A phenylalanine on a loop, with leucine, proline and methionine just before it, marks a hydrophobic site on ribulose bisphosphate carboxylase small subunit 1 from Hydrogenovibrio marinus. This protein is the target of a helical minibinder of 88 residues. All structures and outcomes here are computed predictions, and none comes from an experiment.

Target sequence: MSQELDYPSSLSAPTSRKAETFSYLPKMTTDQIKAQVEYIISKGWNPAIEHSEPENAFSYYWYMWKLPMFGDTDANVVLAEVDACIKANPNNHVRLIGYDNYAQSQGANMLVKRGDM

Starting binder: SEEEELLKSLEENKEELKEYVKKFLKKVGVKSFKEASYEQKKNILFGSYFLFYQKHPKLFKRLRKESMKNEKLAKKLKKFFNKVFNKV

A model of the two together, with the target as the first chain:
């Protein structure tokens, strides 16, 4: 019997949020997503893309879309991969991560596509 | 083929990658990847990938680039890495 540990730090309420802050967020435009990618790169953080089914967003960790984009400063490459992730997973939430290797933490974590509920 | 060469190169570095995973398991204070919390799993993943990238930057970038345009390779890489992280 294998077990995975998934302990979302923000979930203690009986009415856990499925999409975690999703219903109140506006849909991001392509320009807004690009601005977020450029922000991540400007901070010297490493972009990565994650996605998850809306019904599993609280119960399971999100899937990493391929590999982190270490050493890339081309926002258009990151945007193309965001688009590819959305097209491959049309019903999933997609989020953009800016990983700070010095702090070993996520400096940025932002929903770029709200999935279908 | 490019896919076969990349997978062979990756396999040749499998034990090195396992050592990076062990290093980050110790750093975050868990005995196994499966026991790690969500945030700990992400730190182990990103840390291990970053050490691998630092040691093998050309291989890492080729793996990333080719997986972006070859979904078959992307699935094989996901399987390889999941196996490594979960077996340490």

At the start, binder helix 2 lies across target Tyr61, Met64, Pro68, Phe70 and Tyr99. Helices 3 and 4 meet the target loop from Lys66 to Phe70, and helix 1 reaches target Gln104. Each variant is made from, and compared with, the best binder so far, called the working design.

What happens when the binder takes p.Lys41Ile, p.Met68Tyr and p.Glu71Gln together?

Result: Predicted binding is far weaker, and the starting design stays. Originally, binder Lys41 rests against target Tyr61, Met68 against target Met69, Val77 and Glu81, and Glu71 forms a salt bridge with target Lys66. The variant cannot be placed reliably on the target, so its contacts are unknown and no single substitution can be blamed.

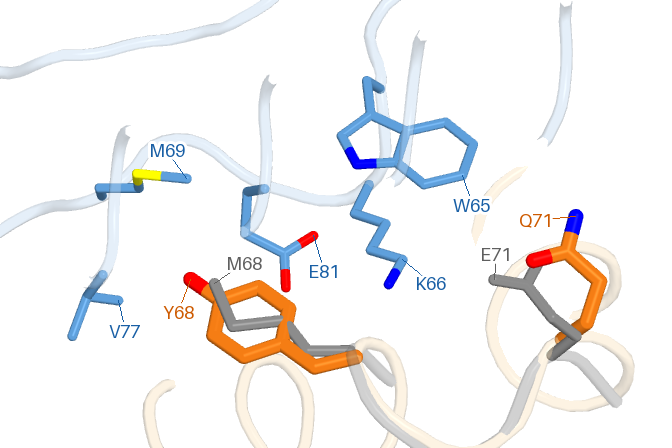
Substitutions p.Met68Tyr and p.Glu71Gln, with old side chains in gray, new ones in orange, and target residues including Lys66, Met69 and Glu81 in blue. Dashes in these pictures mark polar contacts in a single prediction; the text follows the consensus of the predictions, so the two can differ.

How does p.Phe46Leu, in helix 2, fare?

Result: The variant is a better predicted binder and becomes the working design. Leucine keeps the phenylalanine's contacts with target Met64 and Tyr99, gives up Ala48 and Pro68, and adds Gln106. Binder Tyr38 and Glu39 gain hydrogen bonds to target Trp62 and Gln106, respectively, though binder Arg64 loses one to the target backbone. The smaller side chain may let the helix settle differently.

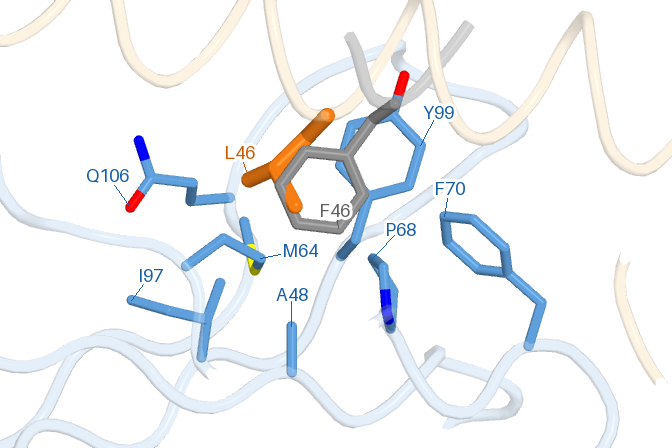
Substitution p.Phe46Leu among target Ala48, Met64, Pro68, Tyr99 and Gln106.

What does p.Met68Tyr, in helix 3, do alone?

Result: Predicted affinity is about the same, and Met68 stays. Tyrosine touches target Glu81 as methionine does, adding packing and a backbone hydrogen bond with target Lys66, while some contacts elsewhere disappear. This suggests that the first variant's large drop involves its other substitutions, alone or in combination with this one.

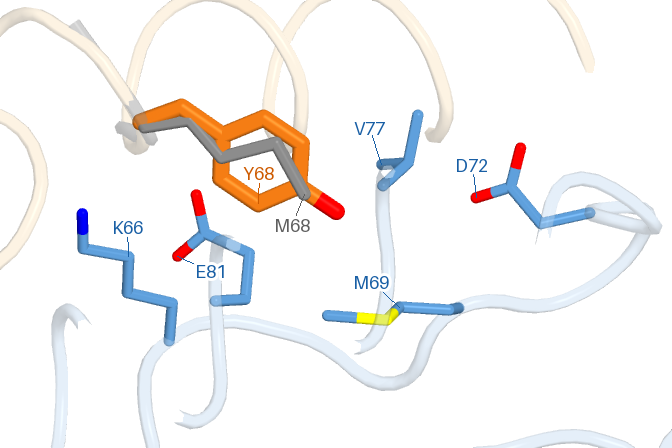
Substitution p.Met68Tyr beside target Lys66, Met69, Val77 and Glu81.

What follows from enlarging a helix 2 ring with p.Tyr53Trp?

Result: The two designs come out about level in the prediction, so Tyr53 remains. Either ring lies against target Phe70, and tryptophan's extra reach to target Gly71 brings no evident benefit.

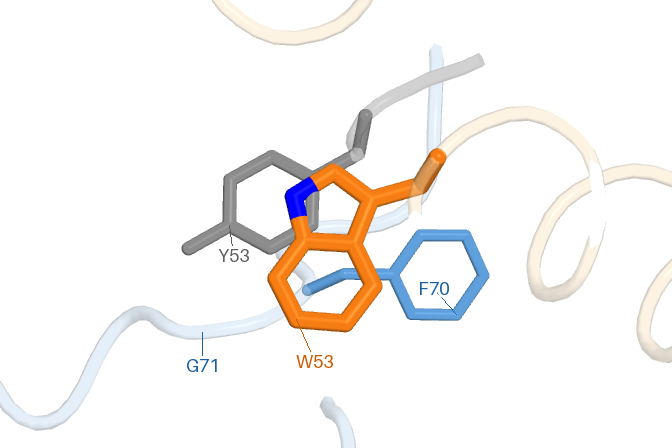
Substitution p.Tyr53Trp with target Phe70 and Gly71.

How does adding a hydroxyl in helix 3, through p.Phe60Tyr, affect the binder?

Result: Predicted binding is stronger, and the substitution is kept. The phenylalanine contacts target Leu67, Pro68 and Phe70. Tyrosine still lies against Leu67 and Phe70 and now makes a hydrogen bond to the Pro68 backbone. Proline's backbone offers a carbonyl acceptor, so the gain plausibly comes from supplying a donor while retaining the ring.

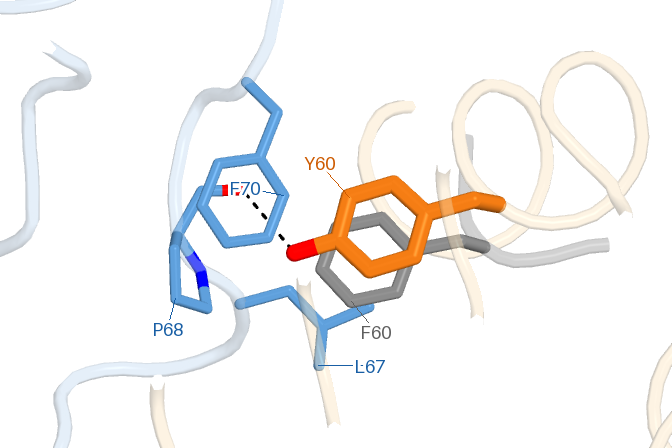
Substitution p.Phe60Tyr with target Leu67, Pro68 and Phe70.

What if binder position 46 changes again, with p.Leu46Tyr?

Result: The variant comes out slightly ahead in the prediction and is carried forward. Tyrosine keeps target Met64 and Tyr99, leaves Gln106, recovers Ala48 and Pro68, and forms a hydrogen bond to target Glu50. Since leucine outperforms phenylalanine here, the hydroxyl's pairing with the carboxylate is a likelier explanation than ring size.

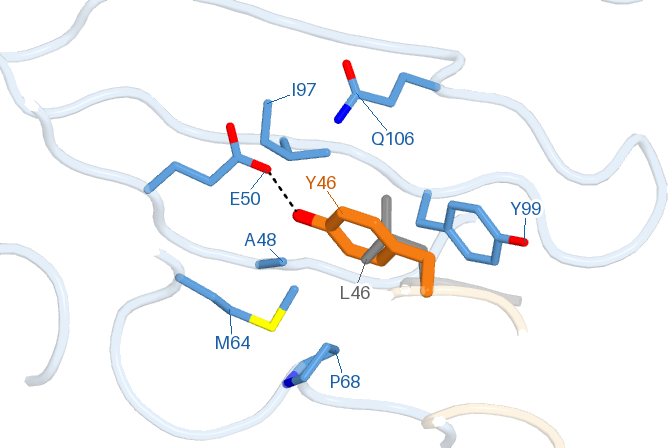
Substitution p.Leu46Tyr among target Ala48, Glu50, Met64, Pro68 and Tyr99.

What comes of making helix 2 more positive with p.Glu39Arg and p.Asn43Lys?

Result: Predicted binding is essentially unchanged, and the pair is not adopted. Neither glutamate nor arginine at binder position 39 holds a lasting contact, and both side chains at 43 only graze target Gln104. The new charges appear to lack partners.

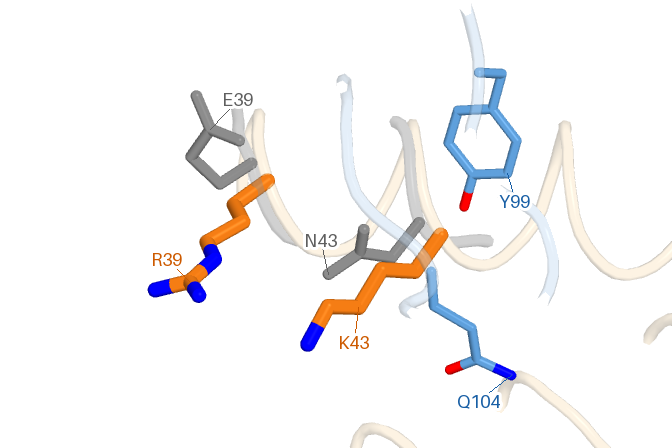
Substitutions p.Glu39Arg and p.Asn43Lys with target Tyr99 and Gln104.

How does the design respond to p.Tyr38Asn, in helix 2?

Result: Predicted affinity is higher, and Asn38 joins the working design. Asparagine sits against target Tyr60 and Tyr61 just as tyrosine does, but lacks its hydrogen bond to target Arg95. The contacts do not explain the gain, though a small side chain may fit more easily beside those rings.

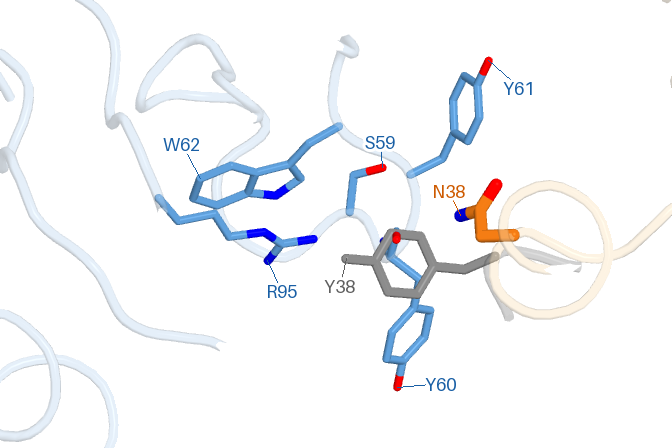
Substitution p.Tyr38Asn with target Ser59, Tyr60, Tyr61 and Arg95.

What is the effect of pairing p.Phe24Glu, in helix 1, with p.Asn43Lys?

Result: The variant is about as good a predicted binder, leaving the working design as it is. Both positions merely brush target Gln104, before and after. Binder Ser37 and Asn38 pick up target Glu4, while binder Met68 and Phe81 lose target Met69 and Leu67, changes that may offset each other.

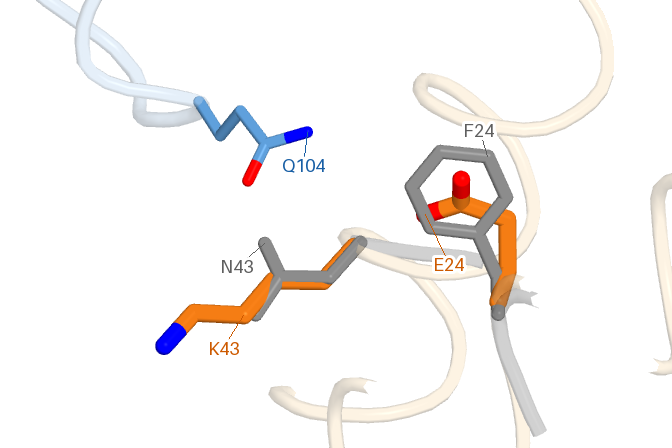
Substitutions p.Phe24Glu and p.Asn43Lys with target Gln104.

Where do p.Asn38Tyr and the helix 3 substitution p.Arg64Trp leave the design?

Result: It comes out behind in the prediction, and both are dropped. Binder Tyr38 regains its hydrogen bond to target Arg95. Tryptophan keeps arginine's packing against target Leu67 and Met69 and adds Thr73, but loses the hydrogen bond to the Phe70 backbone. Undoing the favorable change at 38 probably accounts for some of the loss, so tryptophan's own effect is unclear.

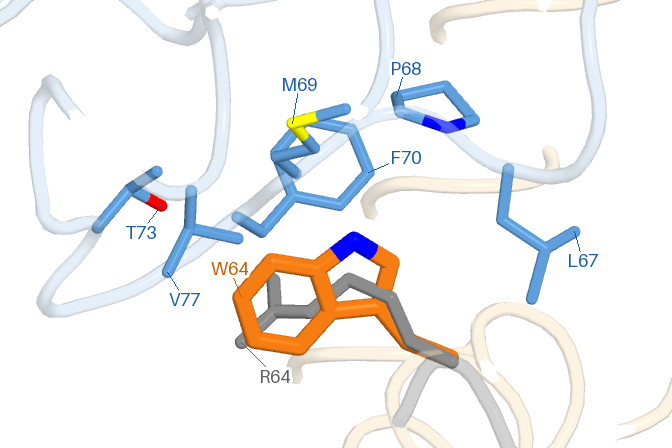
Substitution p.Arg64Trp beside target Leu67, Met69, Phe70 and Thr73.

What do p.Glu39Arg, p.Tyr49Leu and p.Phe50Tyr do together in helix 2?

Result: They give a better predicted binder, and all three are kept. Arg39 now leans on target Tyr60, where glutamate has no stable contact. Leu49 retains target Met64, Pro68 and Phe70 but lets go of Leu67. Tyr50 keeps target Phe70 and Asn101, adding contact with Tyr99 and a hydrogen bond to Asn101, whose amide suits a hydroxyl. Binder Lys42 also regains a salt bridge with target Glu50. The credit cannot be divided, although Arg39 brings no gain in its earlier pairing.

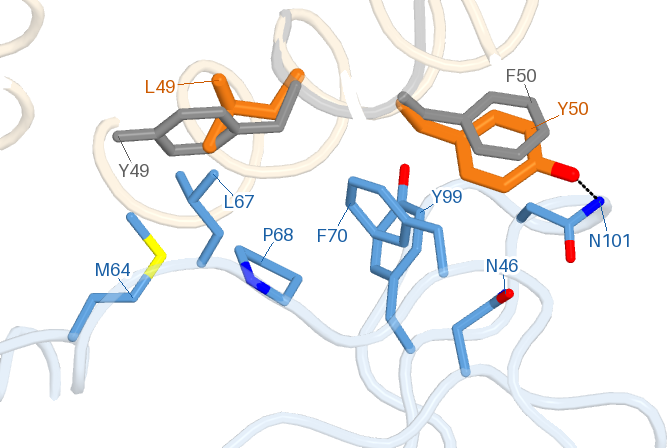
Substitutions p.Tyr49Leu and p.Phe50Tyr with target Met64, Pro68, Phe70, Tyr99 and Asn101.

What does a charge reversal in helix 4, p.Lys75Glu, bring?

Result: Predicted affinity hardly moves, and Lys75 stays. Neither side chain engages the target consistently, which probably explains the indifference to charge, despite some shifting of contacts elsewhere.

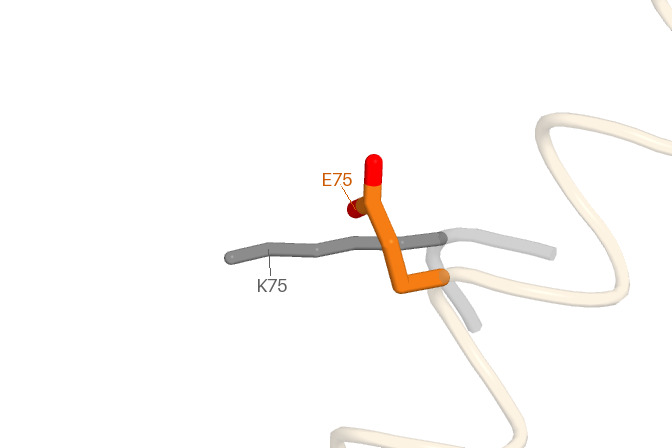
Substitution p.Lys75Glu, with no target residue near enough to be drawn.

How does the combination of p.Lys42His, p.Tyr60Leu and p.Ser67Gln compare?

Result: This is a far poorer predicted binder, and it is set aside. In helix 2, His42 makes hydrogen bonds to target Glu50 and Gln106 but lacks lysine's salt bridge. In helix 3, Leu60 holds only target Leu67, losing Phe70 and the bond to the Pro68 backbone. Gln67 trades a backbone hydrogen bond with target Lys66 for a bond to the Leu67 backbone, and touches both residues. The lost charge pair and ring are plausible causes, but neither is tested alone.

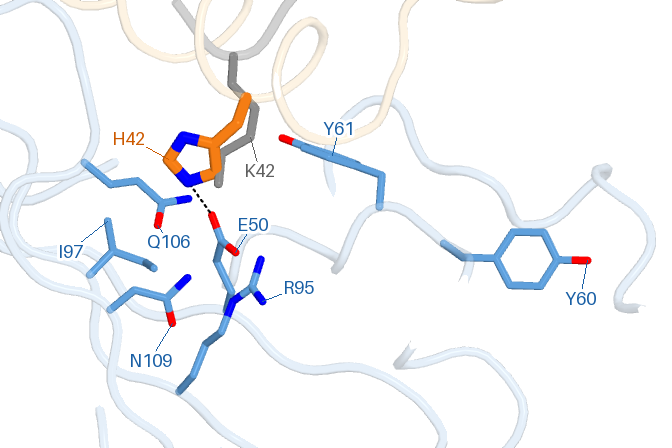
Substitution p.Lys42His among target Glu50, Tyr60, Tyr61, Arg95 and Gln106.

What happens with p.Leu45Glu in helix 2 and p.Arg64Val in helix 3?

Result: Predicted binding is slightly stronger, and both are adopted. Glu45 stays against target Tyr61 and adds a hydrogen bond to it, while leaving Met64. Val64 keeps only target Leu67, giving up Met69, the bond to the Phe70 backbone and a salt bridge with Asp72. Binder Lys42 and Asn43 gain hydrogen bonds to the backbones of target Trp62 and Gln104. The new bonds along helix 2 may outweigh the losses, but the two substitutions cannot be judged separately.

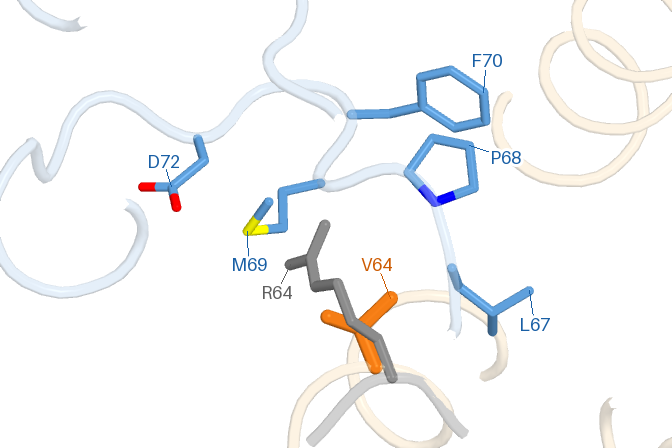
Substitution p.Arg64Val beside target Leu67, Met69, Phe70 and Asp72.

This variant is the best overall and comes out far ahead of the start in the prediction, with a confidently modelled interface. It carries p.Tyr38Asn, p.Glu39Arg, p.Leu45Glu, p.Phe46Tyr, p.Tyr49Leu, p.Phe50Tyr, p.Phe60Tyr and p.Arg64Val.

Final binder: SEEEELLKSLEENKEELKEYVKKFLKKVGVKSFKEASNRQKKNIEYGSLYLFYQKHPKLYKRLVKESMKNEKLAKKLKKFFNKVFNKV

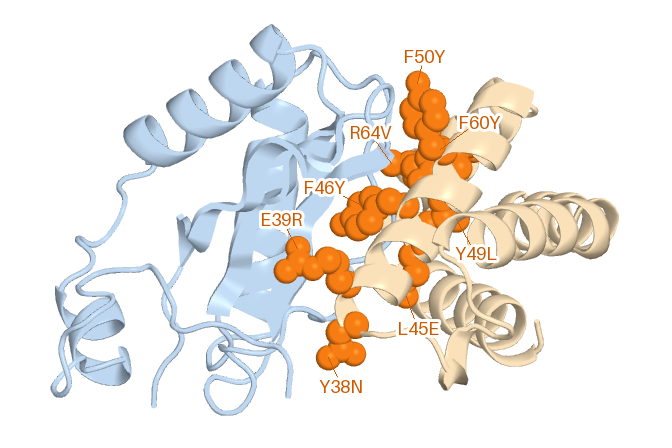
The whole final complex, with the target in pale blue, the binder in pale orange and side chains that differ from the start as orange spheres.

The predictions favor a binder that covers target Met64, Leu67, Pro68, Phe70 and Tyr99 with hydrophobic side chains and pairs with the polar groups around them. Binder positions 46, 49, 50, 53 and 60 carry this core. Tyrosine suits 60 and, more narrowly, 46, where its hydroxyl reaches the target's Pro68 backbone and Glu50, respectively. Leu49 and Tyr50 fit the same pattern, though they are tested only as part of a group, and tyrosine is large enough at 53.

Around the core, the favored binder has a small polar asparagine at 38 beside target Tyr60 and Tyr61, and a lysine at 42 facing target Glu50. Glutamate at 45 with valine at 64 adds a little. The predictions caution against removing binder Lys42 together with the ring at 60, or Lys41 together with Glu71, although each warning rests on a triple substitution. They also disfavor bulky rings at both 38 and 64, and show no reward for changing charges that have no target partner.